# Side-chain swaps in an antibody Fv against DinB

The target is the damage-inducible protein DinB from Bacteroidota.

Target sequence: MKPFFQDIFKYHHHFNQQLADLFIAEKKRISARTIPLFSHIVNAHQIWNSRILDLTPFGVHQIHTLDNCKEIDRTNLADTLHVLADFALDTPISYKNSKGDAFVNSVQEILFHVANHSTHHKGQLISDLRQQGIEPPVTDYIFYKR

Starting Fv, numbered sequentially along its heavy (H:) and light (L:) chains: VH: QVQLQESGPGLVKPSETLSLTCTVSGFSISGPRLHWVRQAPGKGLEWLGVIRLRGSTKYNTPFTSRLTISVDTSKNQFSLKLSSVTAADTAVYYCARDKNKAFDHWGQGTLVTVSS VL: EIVLTQSPDFQSVTPKEKVTITCRASQSIFLALHWYQQKPDQSPKLLIKHASTLQSGIPSRFSGSGSGTDFTLTINSLEAEDAATYYCQQSFDKILTFGQGTKLEIK

Backbone model:
């Protein structure tokens, strides 16, 4: 088992669900880029899971409704927990980008990239909420662990 | 322990449907990718297809019109149906588990002969 | 389709010798190459995954190397029980393929 990654992805799932609920409740006040940016967070996670698990990936810029983002986020966590159960962290994953260029990365590198990418874009979403006068959730990982 | 076991009729008439079941134990059938591979007598290994998460399938090109792979999670079974068989479909049929992108466990294989 | 070509097709070998089997891919498959052993009337058995990672329970006399298009399976000190047919298999493409096989027999 890879308990640290399980905890990190449960952390991201927890706040993805909270952010989606907040965006739904404040739909008339959120910035124009909120839904595209939130869609991008769940797309990237789904794309990387799909490369490891040989599933059909979403488009990087595909737009979803907020309710669909919640469903995608639930599936993304389940699929990542499945990756952690079935793969060694050092397993090399071979994949192609949209241009056909081929790359190799370990499962560990991929999962860290997904977590890091999600943190980066959640920071942008938090900043947008504050600019619109909407109180964001406190997303600090260390406070989640208290 | 992880086990896969093929079962089904050993003899199938030409033009009929070959139907096989793989029963699994020692792991959750809904987790890993599950494959069918066959081997004609005296020949090499031929990949037929895979069933993945949520029932997603992919079949080798020559079989796309004839092959169906499905899963029954309540029975811990996944199955193969190959329609319109000919003598060329005579082979040992294996089911296999895909973990870490490699076939880490195989069934014992079952010979299916296509003959009148 | 990615074609895997093994060499040799057949080899008669002496116990204790070093044996080398090659697999060439028709296009780069990076590290997505796996090796299997099949003894007569038995199912295939995974030996090596991802070009060089030894499967749990496989003797250390087996090793794999290579990347891209050229891959090698090595048996460093052949045992009589290693008489078998060996297959390479690629998992890079969505359509999986096997090499034609290499049969090893003991002299």
């Amino acid at each position: 088992m890879k308990p640290f990654f399980q905890d990190i992805f449960k952390y991201h799932h927890h706040f993805n669900q909270q952010l989606a609920d907040l965006f739904i409740a404040e739909k008339k006040r959120i910035s124009a880029r909120t839904i595209p940016l939130f869609s991008h967070i769940v797309n990237a996670h789904q794309i990387w899971n799909s490369r490891i698990l040989d599933l059909t990936p979403f488009g990087v810029h595909q737009i979803h409704t907020l309710d669909n983002c919640k469903e995608i986020d639930r599936t993304n966590l389940a699929d990542t927990l499945h990756v952690l159960a079935d793969f060694a962290l050092d397993t090399p994953i071979s994949y192609k980008n949209s241009k056909g260029d081929a790359f190799v990365n370990s499962v560990q590198e991929i999962l860290f990239h997904v977590a890091n990418h999600s943190t980066h874009h959640k920071g942008q979403l938090i900043s947008d909420l504050r600019q619109q006068g909407i109180e964001p959730p406190v997303t600090d990982y260390i406070f989640y662990k208290r | 322990q992880v086990q896969l076991q093929e079962s089904g009729p050993g003899l199938v008439k030409p033009s009929e449907t070959l139907s096989l079941t793989c029963t699994v134990s020692g792991f959750s059938i809904s987790g890993p990718r599950l494959h069918w591979v066959r081997q004609a007598p005296g020949k090499g290994l031929e990949w037929l297809g895979v069933i993945r998460l949520r029932g997603s399938t992919k079949y080798n090109t020559p079989f796309t019109s004839r092959l169906t792979i499905s899963v029954d999670t309540s029975k811990n079974q996944f199955s193969l149906k190959l329609s319109s068989v000919t003598a060329a479909d005579t082979a040992v049929y294996y089911c296999a588990r895909d973990k870490n992108k490699a076939f880490d466990h195989w069934g014992q294989g079952t010979l299916v002969t296509v003959s009148s | 389709e990615i074609v895997l070509t093994q060499s040799p097709d057949f080899q008669s070998v002496t116990p204790k010798e070093k044996v080398t089997i090659t697999c060439r891919a028709s296009q780069s498959i990076f590290l997505a190459l796996h090796w299997y052993q099949q003894k007569p009337d038995q199912s295939p058995k995974l030996l090596i995954k991802h070009a060089s990672t030894l499967q749990s329970g496989i003797p250390s006399r087996f090793s794999g190397s290579g990347s891209g298009t050229d891959f090698t399976l090595t048996i460093n000190s052949l045992e009589a029980e290693d008489a078998a047919t060996y297959y390479c298999q690629q998992s890079f493409d969505k359509i999986l393929t096997f090499g034609q096989g290499t049969k090893l027999e003991i002299k």

All structures and outcomes below are computational predictions, and none has been tested by experiment.

## 1. H:P32A, H:R54Y and H:K99E

The mutant carrying H:P32A, H:R54Y and H:K99E ranks far worse than the starting Fv, which remains the reference (the best design so far). In the reference, H:R54 forms a salt bridge with target D79, H:K99 rests against target D86, and H:P32 grazes target H82 and D86. The mutant cannot be placed reliably. Losing positive charge opposite aspartates is a plausible cause, although the swaps are not separated here.

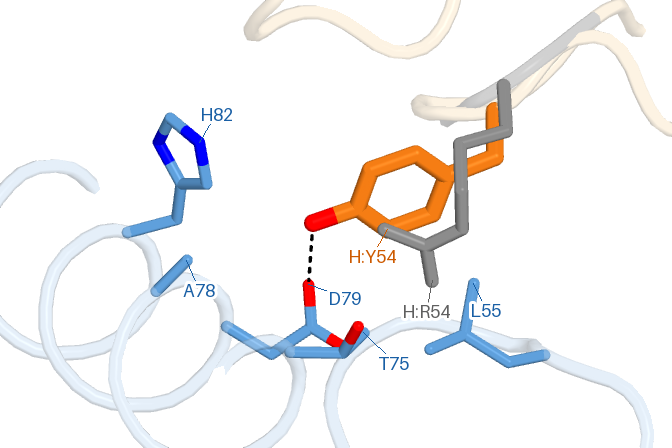
H:R54Y is shown with the old side chain in gray, the new one in orange, and target L55, T75, A78, D79 and H82 in blue. These views use one predicted model apiece and draw its polar contacts as dashes; a bond that most other predictions lack is treated as absent in the text.

## 2. H:K99E

On its own, H:K99E is predicted to diminish binding sharply. The lysine lies against target D86, whereas the glutamate hardly reaches it. A new contact between H:R33 and target F87 does not compensate. Repulsion between the two carboxylates probably contributes to the loss.

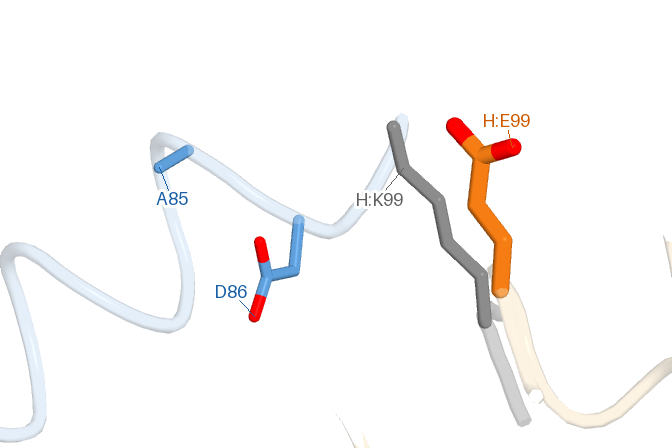
H:K99E appears with target A85 and D86.

## 3. H:R52E and H:K101F

Together, H:R52E and H:K101F come out far behind in the prediction. In the reference, H:R52 of CDR-H2 holds target D54 through a salt bridge and a hydrogen bond to its backbone. H:K101 of CDR-H3 hydrogen-bonds to the backbone of target I52 and leans on target F87. No dependable pose emerges for the mutant, perhaps because glutamate repels the aspartate and a phenyl ring cannot donate a hydrogen bond.

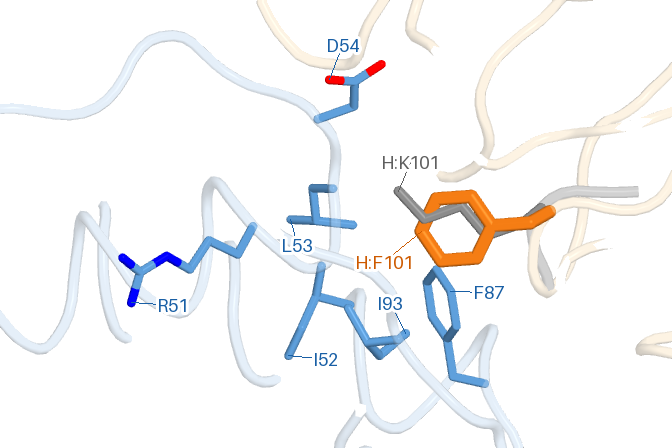
H:K101F is drawn with target I52, D54, F87 and I93.

## 4. L:L31I and L:S91N

Combining L:L31I with L:S91N gives a better predicted binder, which becomes the reference. L:I31 in CDR-L1 sits against target P92 as the leucine does, and neither L:S91 nor L:N91 has a lasting target contact. Elsewhere, H:K99 gains a hydrogen bond to the backbone of target D86 and H:K101 reaches target I93, while H:N100 leaves target F87 and L:H50 leaves target T91. The benefit may therefore be indirect, through a small change in how the Fv sits.

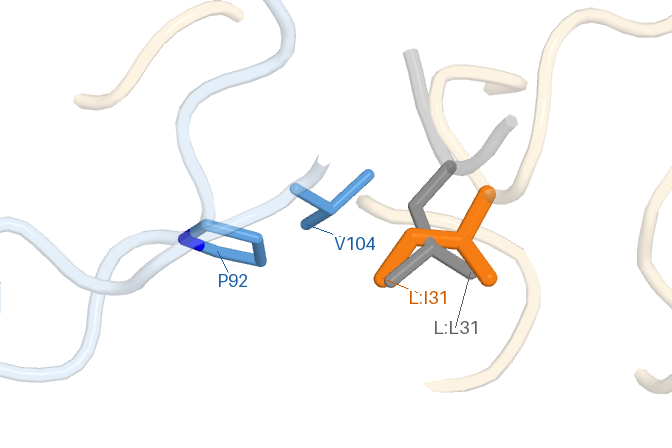
L:L31I is shown beside target P92 and V104.

## 5. H:R54E and H:S56F

The CDR-H2 swaps H:R54E and H:S56F are expected to hurt badly. The first replaces the arginine paired with target D79 by an acid, and the second adds bulk at a position with no stable target contact. The mutant's placement is uncertain. Charge reversal is the likelier cause, but the phenylalanine cannot be excluded.

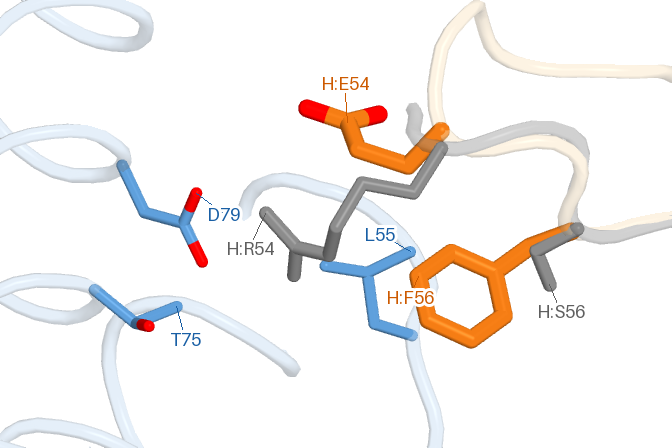
H:R54E and H:S56F are overlaid on the reference pose, with target L55, T75 and D79.

## 6. H:R54L

H:L54 in place of arginine, the single swap H:R54L, ranks far worse than the reference. Leucine cannot form the salt bridge to target D79, and the complex is no longer modelled with confidence. Since no negative charge is introduced, losing the arginine appears sufficient to destabilize the interface.

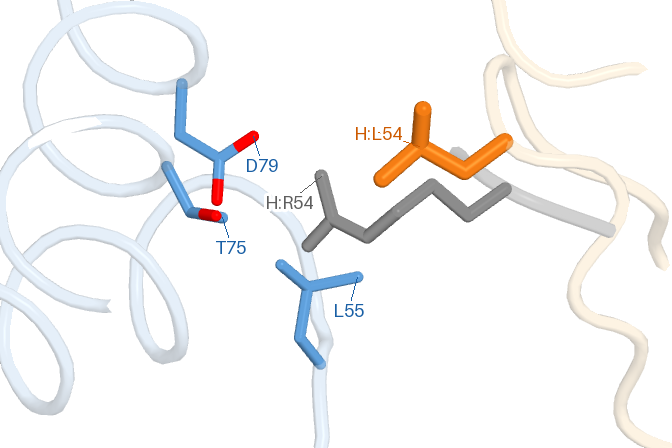
H:R54L appears with target L55, T75 and D79.

## 7. H:S30G, H:R33K and L:I31L

A mutant with H:S30G, H:R33K and the reversion L:I31L is a much poorer predicted binder. In the reference, H:R33 of CDR-H1 pairs with target D86 and touches target F87. H:K33 pairs instead with target D54, as does H:K101, while H:R52 loses its salt bridge there. H:G30 gives up a faint contact with target H82, and L:L31 still meets target P92. The CDR-H3 contacts gained in mutant 4 also vanish, so either the rearranged charges or the reversion could be responsible.

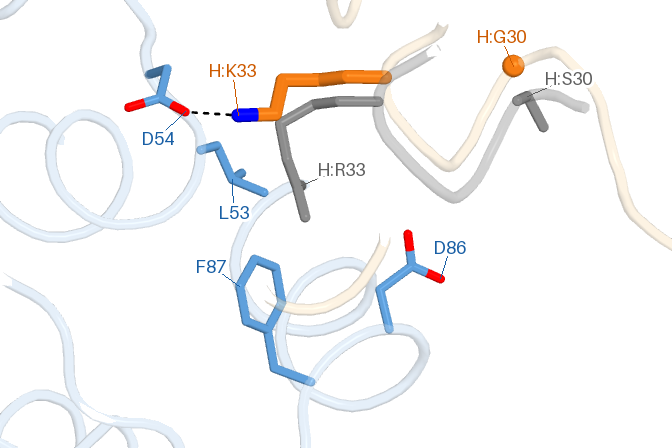
H:R33K and H:S30G are drawn with target L53, D54, D86 and F87.

## 8. H:R33S, H:G55N and L:L96Y

The set H:R33S, H:G55N and L:L96Y comes out ahead in the prediction, and all three swaps are carried forward. The short H:S33 gives up the arginine's contacts with target D86 and F87, which suggests that they are dispensable. H:N55, like the glycine, makes no consistent contact, and L:Y96 in CDR-L3 just brushes target D54. H:K101 gains a salt bridge to that aspartate, while H:R52 loses its hydrogen bond to the backbone there. The new ion pair may explain the gain, but no single swap can be credited.

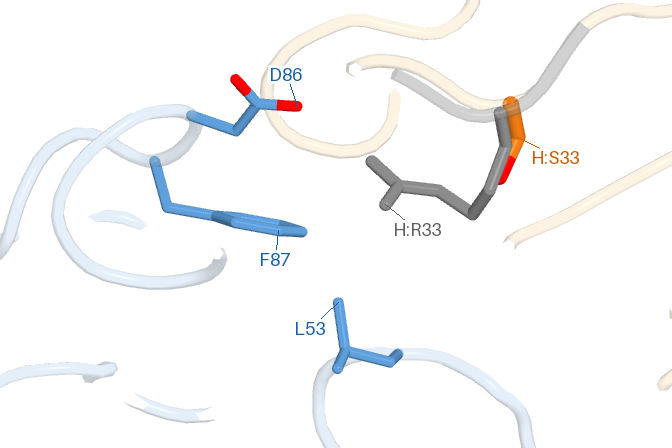
H:R33S is shown with target L53, D86 and F87.

## 9. H:G31D and H:K101R

Introducing H:G31D and H:K101R is predicted to diminish binding greatly. In the reference, the backbone of H:G31 hydrogen-bonds to target H82, and H:K101 engages target I52, D54, F87 and I93. The mutant has no trustworthy pose. Arginine keeps the charge but may fit the lysine's site poorly, and aspartate may restrict CDR-H1 or be repelled by the acidic surface.

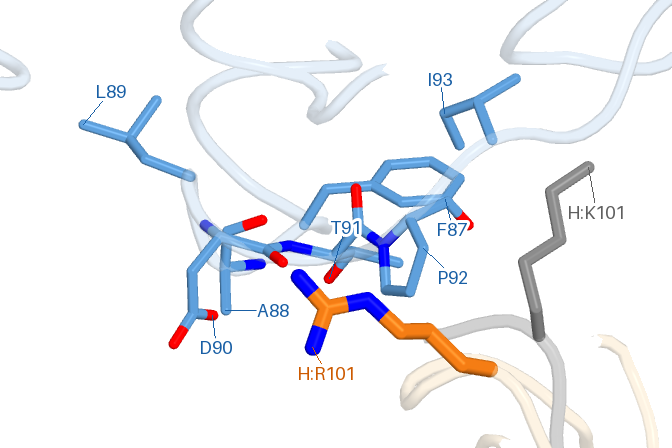
H:K101R is overlaid on the reference pose, with target residues F87 to I93.

## 10. H:R54E and L:Y96N

With H:R54E and L:Y96N, the Fv ranks far worse. The salt bridge to target D79 disappears, as does the tyrosine's light touch on target D54, and neither new side chain finds a regular partner. An added contact between H:L53 and target L53 does not make up the difference. The result agrees with mutants 1, 5 and 6, which also lack H:R54.

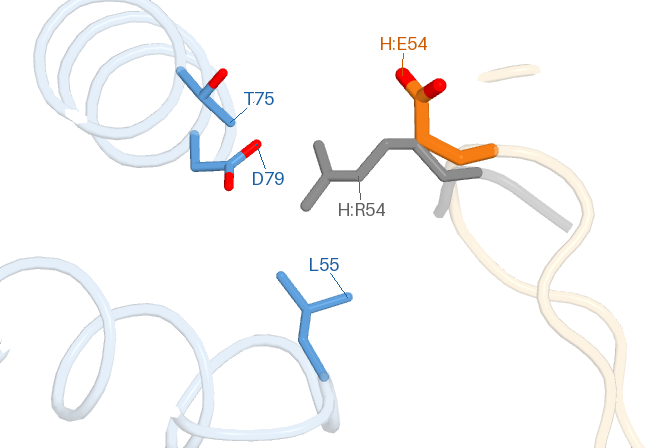
H:R54E appears with target L55, T75 and D79.

## 11. H:N100Y and L:F30Y

The swaps H:N100Y and L:F30Y leave the mutant far behind in the prediction. H:N100 in CDR-H3 hydrogen-bonds to target T91 and the backbone of target A88, whereas H:Y100 only lies against target D86, F87 and A88. The neighbouring H:K99 also trades its hydrogen bond for packing. L:Y30 keeps target V104 but loses target A102 and F103. Ring contacts seem a poor substitute for the hydrogen bonds, although either swap could carry the penalty.

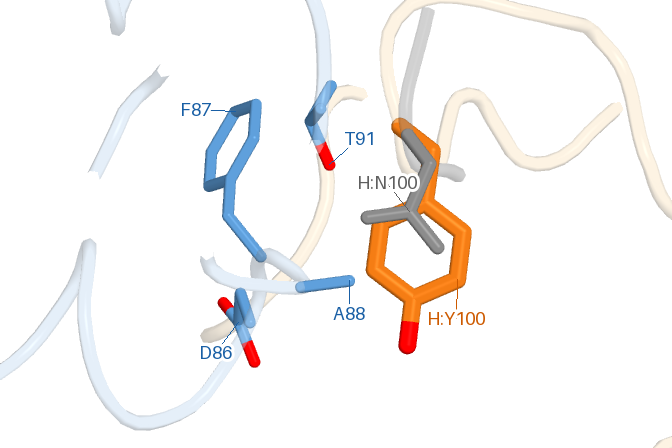
H:N100Y is drawn with target D86, F87, A88 and T91.

## 12. L:F30V

L:F30V alone is predicted to boost binding and joins the reference. Valine in CDR-L1 covers the same target strand residues as phenylalanine, namely A102, F103 and V104, and L:F92 gains a contact with target Y95. The compact, branched side chain probably preserves the nonpolar contact while letting the light chain settle closer to the strands.

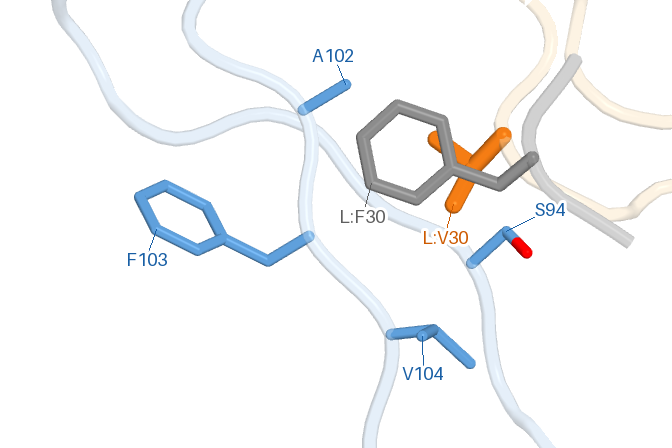
L:F30V is shown beside target S94, A102, F103 and V104.

## 13. H:N100Y and L:H50W

Pairing H:N100Y with L:H50W yields a far poorer predicted binder. The tyrosine again forfeits the hydrogen bonds to target A88 and T91 and rests on target D86 and F87, and H:K99 again loses its bond to the target backbone. L:W50 in CDR-L2 meets target P92 just as the histidine does. The pattern shared with mutant 11 points to H:N100Y, though that swap is not isolated.

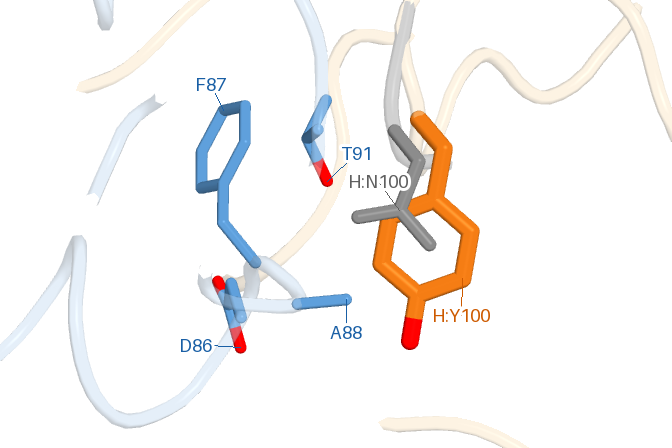
H:N100Y appears with target D86, F87, A88 and T91.

## 14. H:R52H, H:L53F and H:K101W

The mutant combining H:R52H, H:L53F and H:K101W ranks worse than the reference. H:H52 makes a hydrogen bond to target D54 in place of a salt bridge. H:W101 retains target I52 and F87 but loses target I93 and the ion pair with target D54. H:F53 extends the leucine's contact with target H82 to target L53, L55 and D79, and H:K58 now pairs with target D54. These additions apparently do not repay the loss of the original charge pairs.

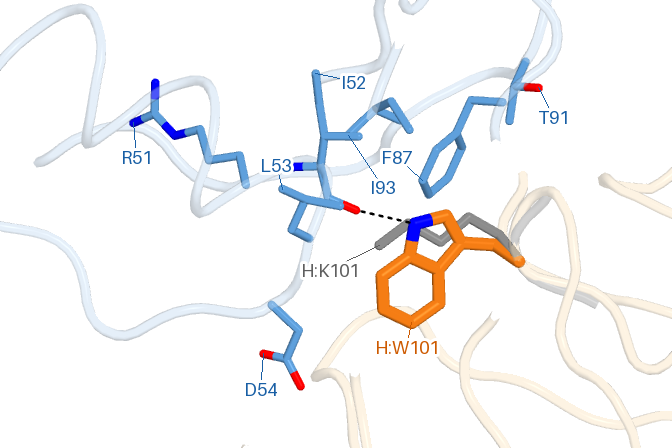
H:K101W is drawn with target I52, D54, F87 and I93.

## 15. H:K99D and H:K101W

Replacing both CDR-H3 lysines, through H:K99D and H:K101W, is expected to hurt severely. H:D99 loses the hydrogen bond to the backbone of target D86 and only skims that residue. H:W101 behaves as in mutant 14, with H:K58 again taking up target D54. As in mutant 2, an acid facing target D86 is likely to be unfavorable, and the tryptophan may add to the cost.

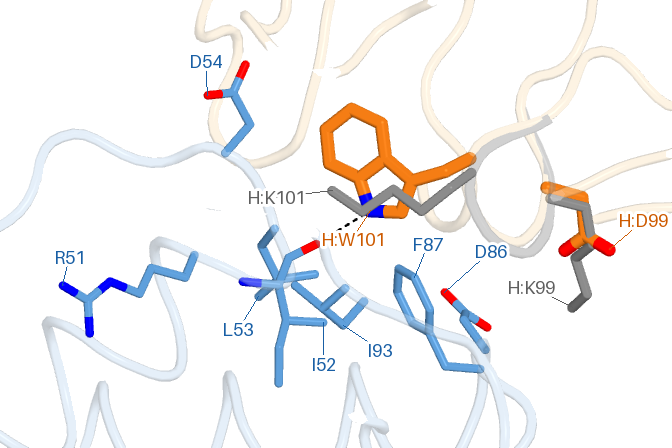
H:K101W and H:K99D are shown with target I52, D54, D86, F87 and I93.

## 16. H:K99H

H:K99H comes out about level in the prediction, so the reference keeps its lysine. The histidine lacks the hydrogen bond to the backbone of target D86 and makes only marginal contact there. That bond therefore seems to matter little, and the penalties seen with acids at this position more likely reflect their negative charge.

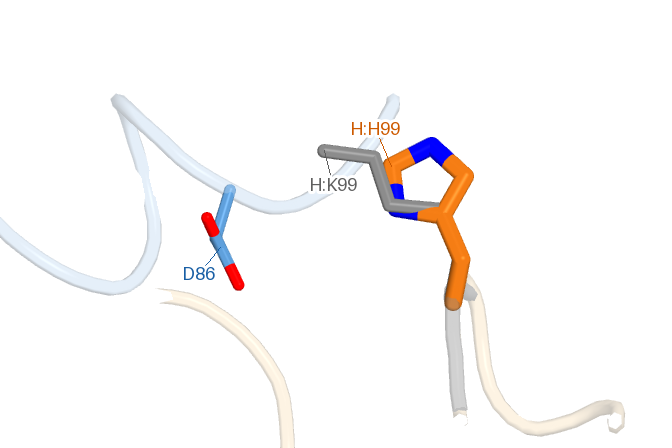
H:K99H appears beside target D86.

## 17. L:V30F, L:I31S and L:A32L

The CDR-L1 swaps L:V30F, L:I31S and L:A32L make a poorer predicted binder. L:F30 keeps target A102 and V104 but loses target F103. L:S31 scarcely reaches target P92, whereas the isoleucine covers both it and target V104. L:L32 adds packing against target P92 and S94, and the backbone of L:F92 bonds to target S94, but L:F92 loses target Y95 and K96. Redistributing bulk along this loop probably spoils its fit to the strands.

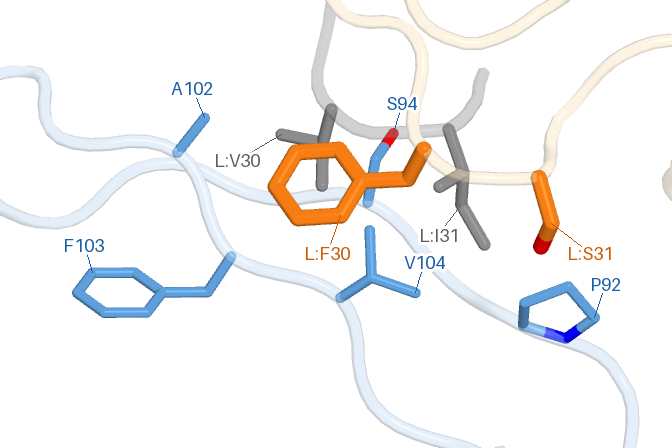
L:V30F and L:I31S are drawn with target P92, S94, A102, F103 and V104.

## Final design

Mutant 12 is the best overall and ranks far better than the starting Fv, with a confidently predicted interface. It carries H:R33S, H:G55N, L:F30V, L:L31I, L:S91N and L:L96Y.

Final sequence: VH: QVQLQESGPGLVKPSETLSLTCTVSGFSISGPSLHWVRQAPGKGLEWLGVIRLRNSTKYNTPFTSRLTISVDTSKNQFSLKLSSVTAADTAVYYCARDKNKAFDHWGQGTLVTVSS VL: EIVLTQSPDFQSVTPKEKVTITCRASQSIVIALHWYQQKPDQSPKLLIKHASTLQSGIPSRFSGSGSGTDFTLTINSLEAEDAATYYCQQNFDKIYTFGQGTKLEIK

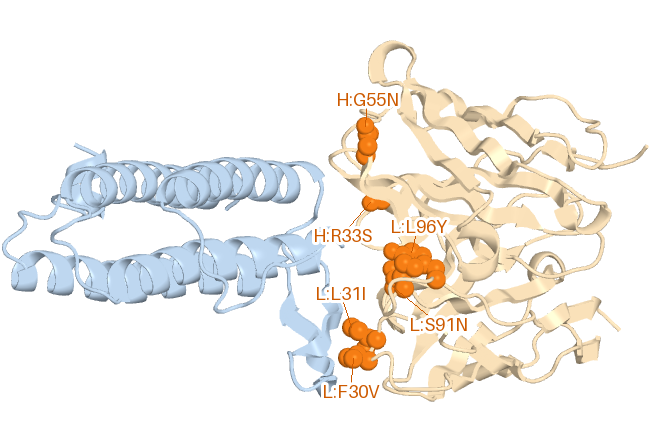
The final complex is shown with the target in pale blue, the Fv in pale orange, and side chains that differ from the start as orange spheres.

## What the predictions favor

On the acidic part of the target, the predictions favor long, positively charged side chains: H:R54 opposite target D79, and H:R52 and H:K101 around target D54. The evidence is most direct for H:R54, the only one of these swapped alone. A small hydrogen-bonding residue, H:N100, appears to suit target A88 and T91, while H:G31 and H:L53 hold target H82.

On the target strands, the preference is for well-fitted nonpolar side chains. L:V30 and L:I31 cover target P92 and A102 to V104, supported by the rings of L:H50 and L:F92.

The predictions argue against replacing H:R54 and against an acid in place of H:K99, where histidine is tolerated. Mutants with aromatic rings in place of H:N100 or H:K101 also fall behind, though always alongside other swaps. Extra packing is not expected to help here when it costs these salt bridges and hydrogen bonds.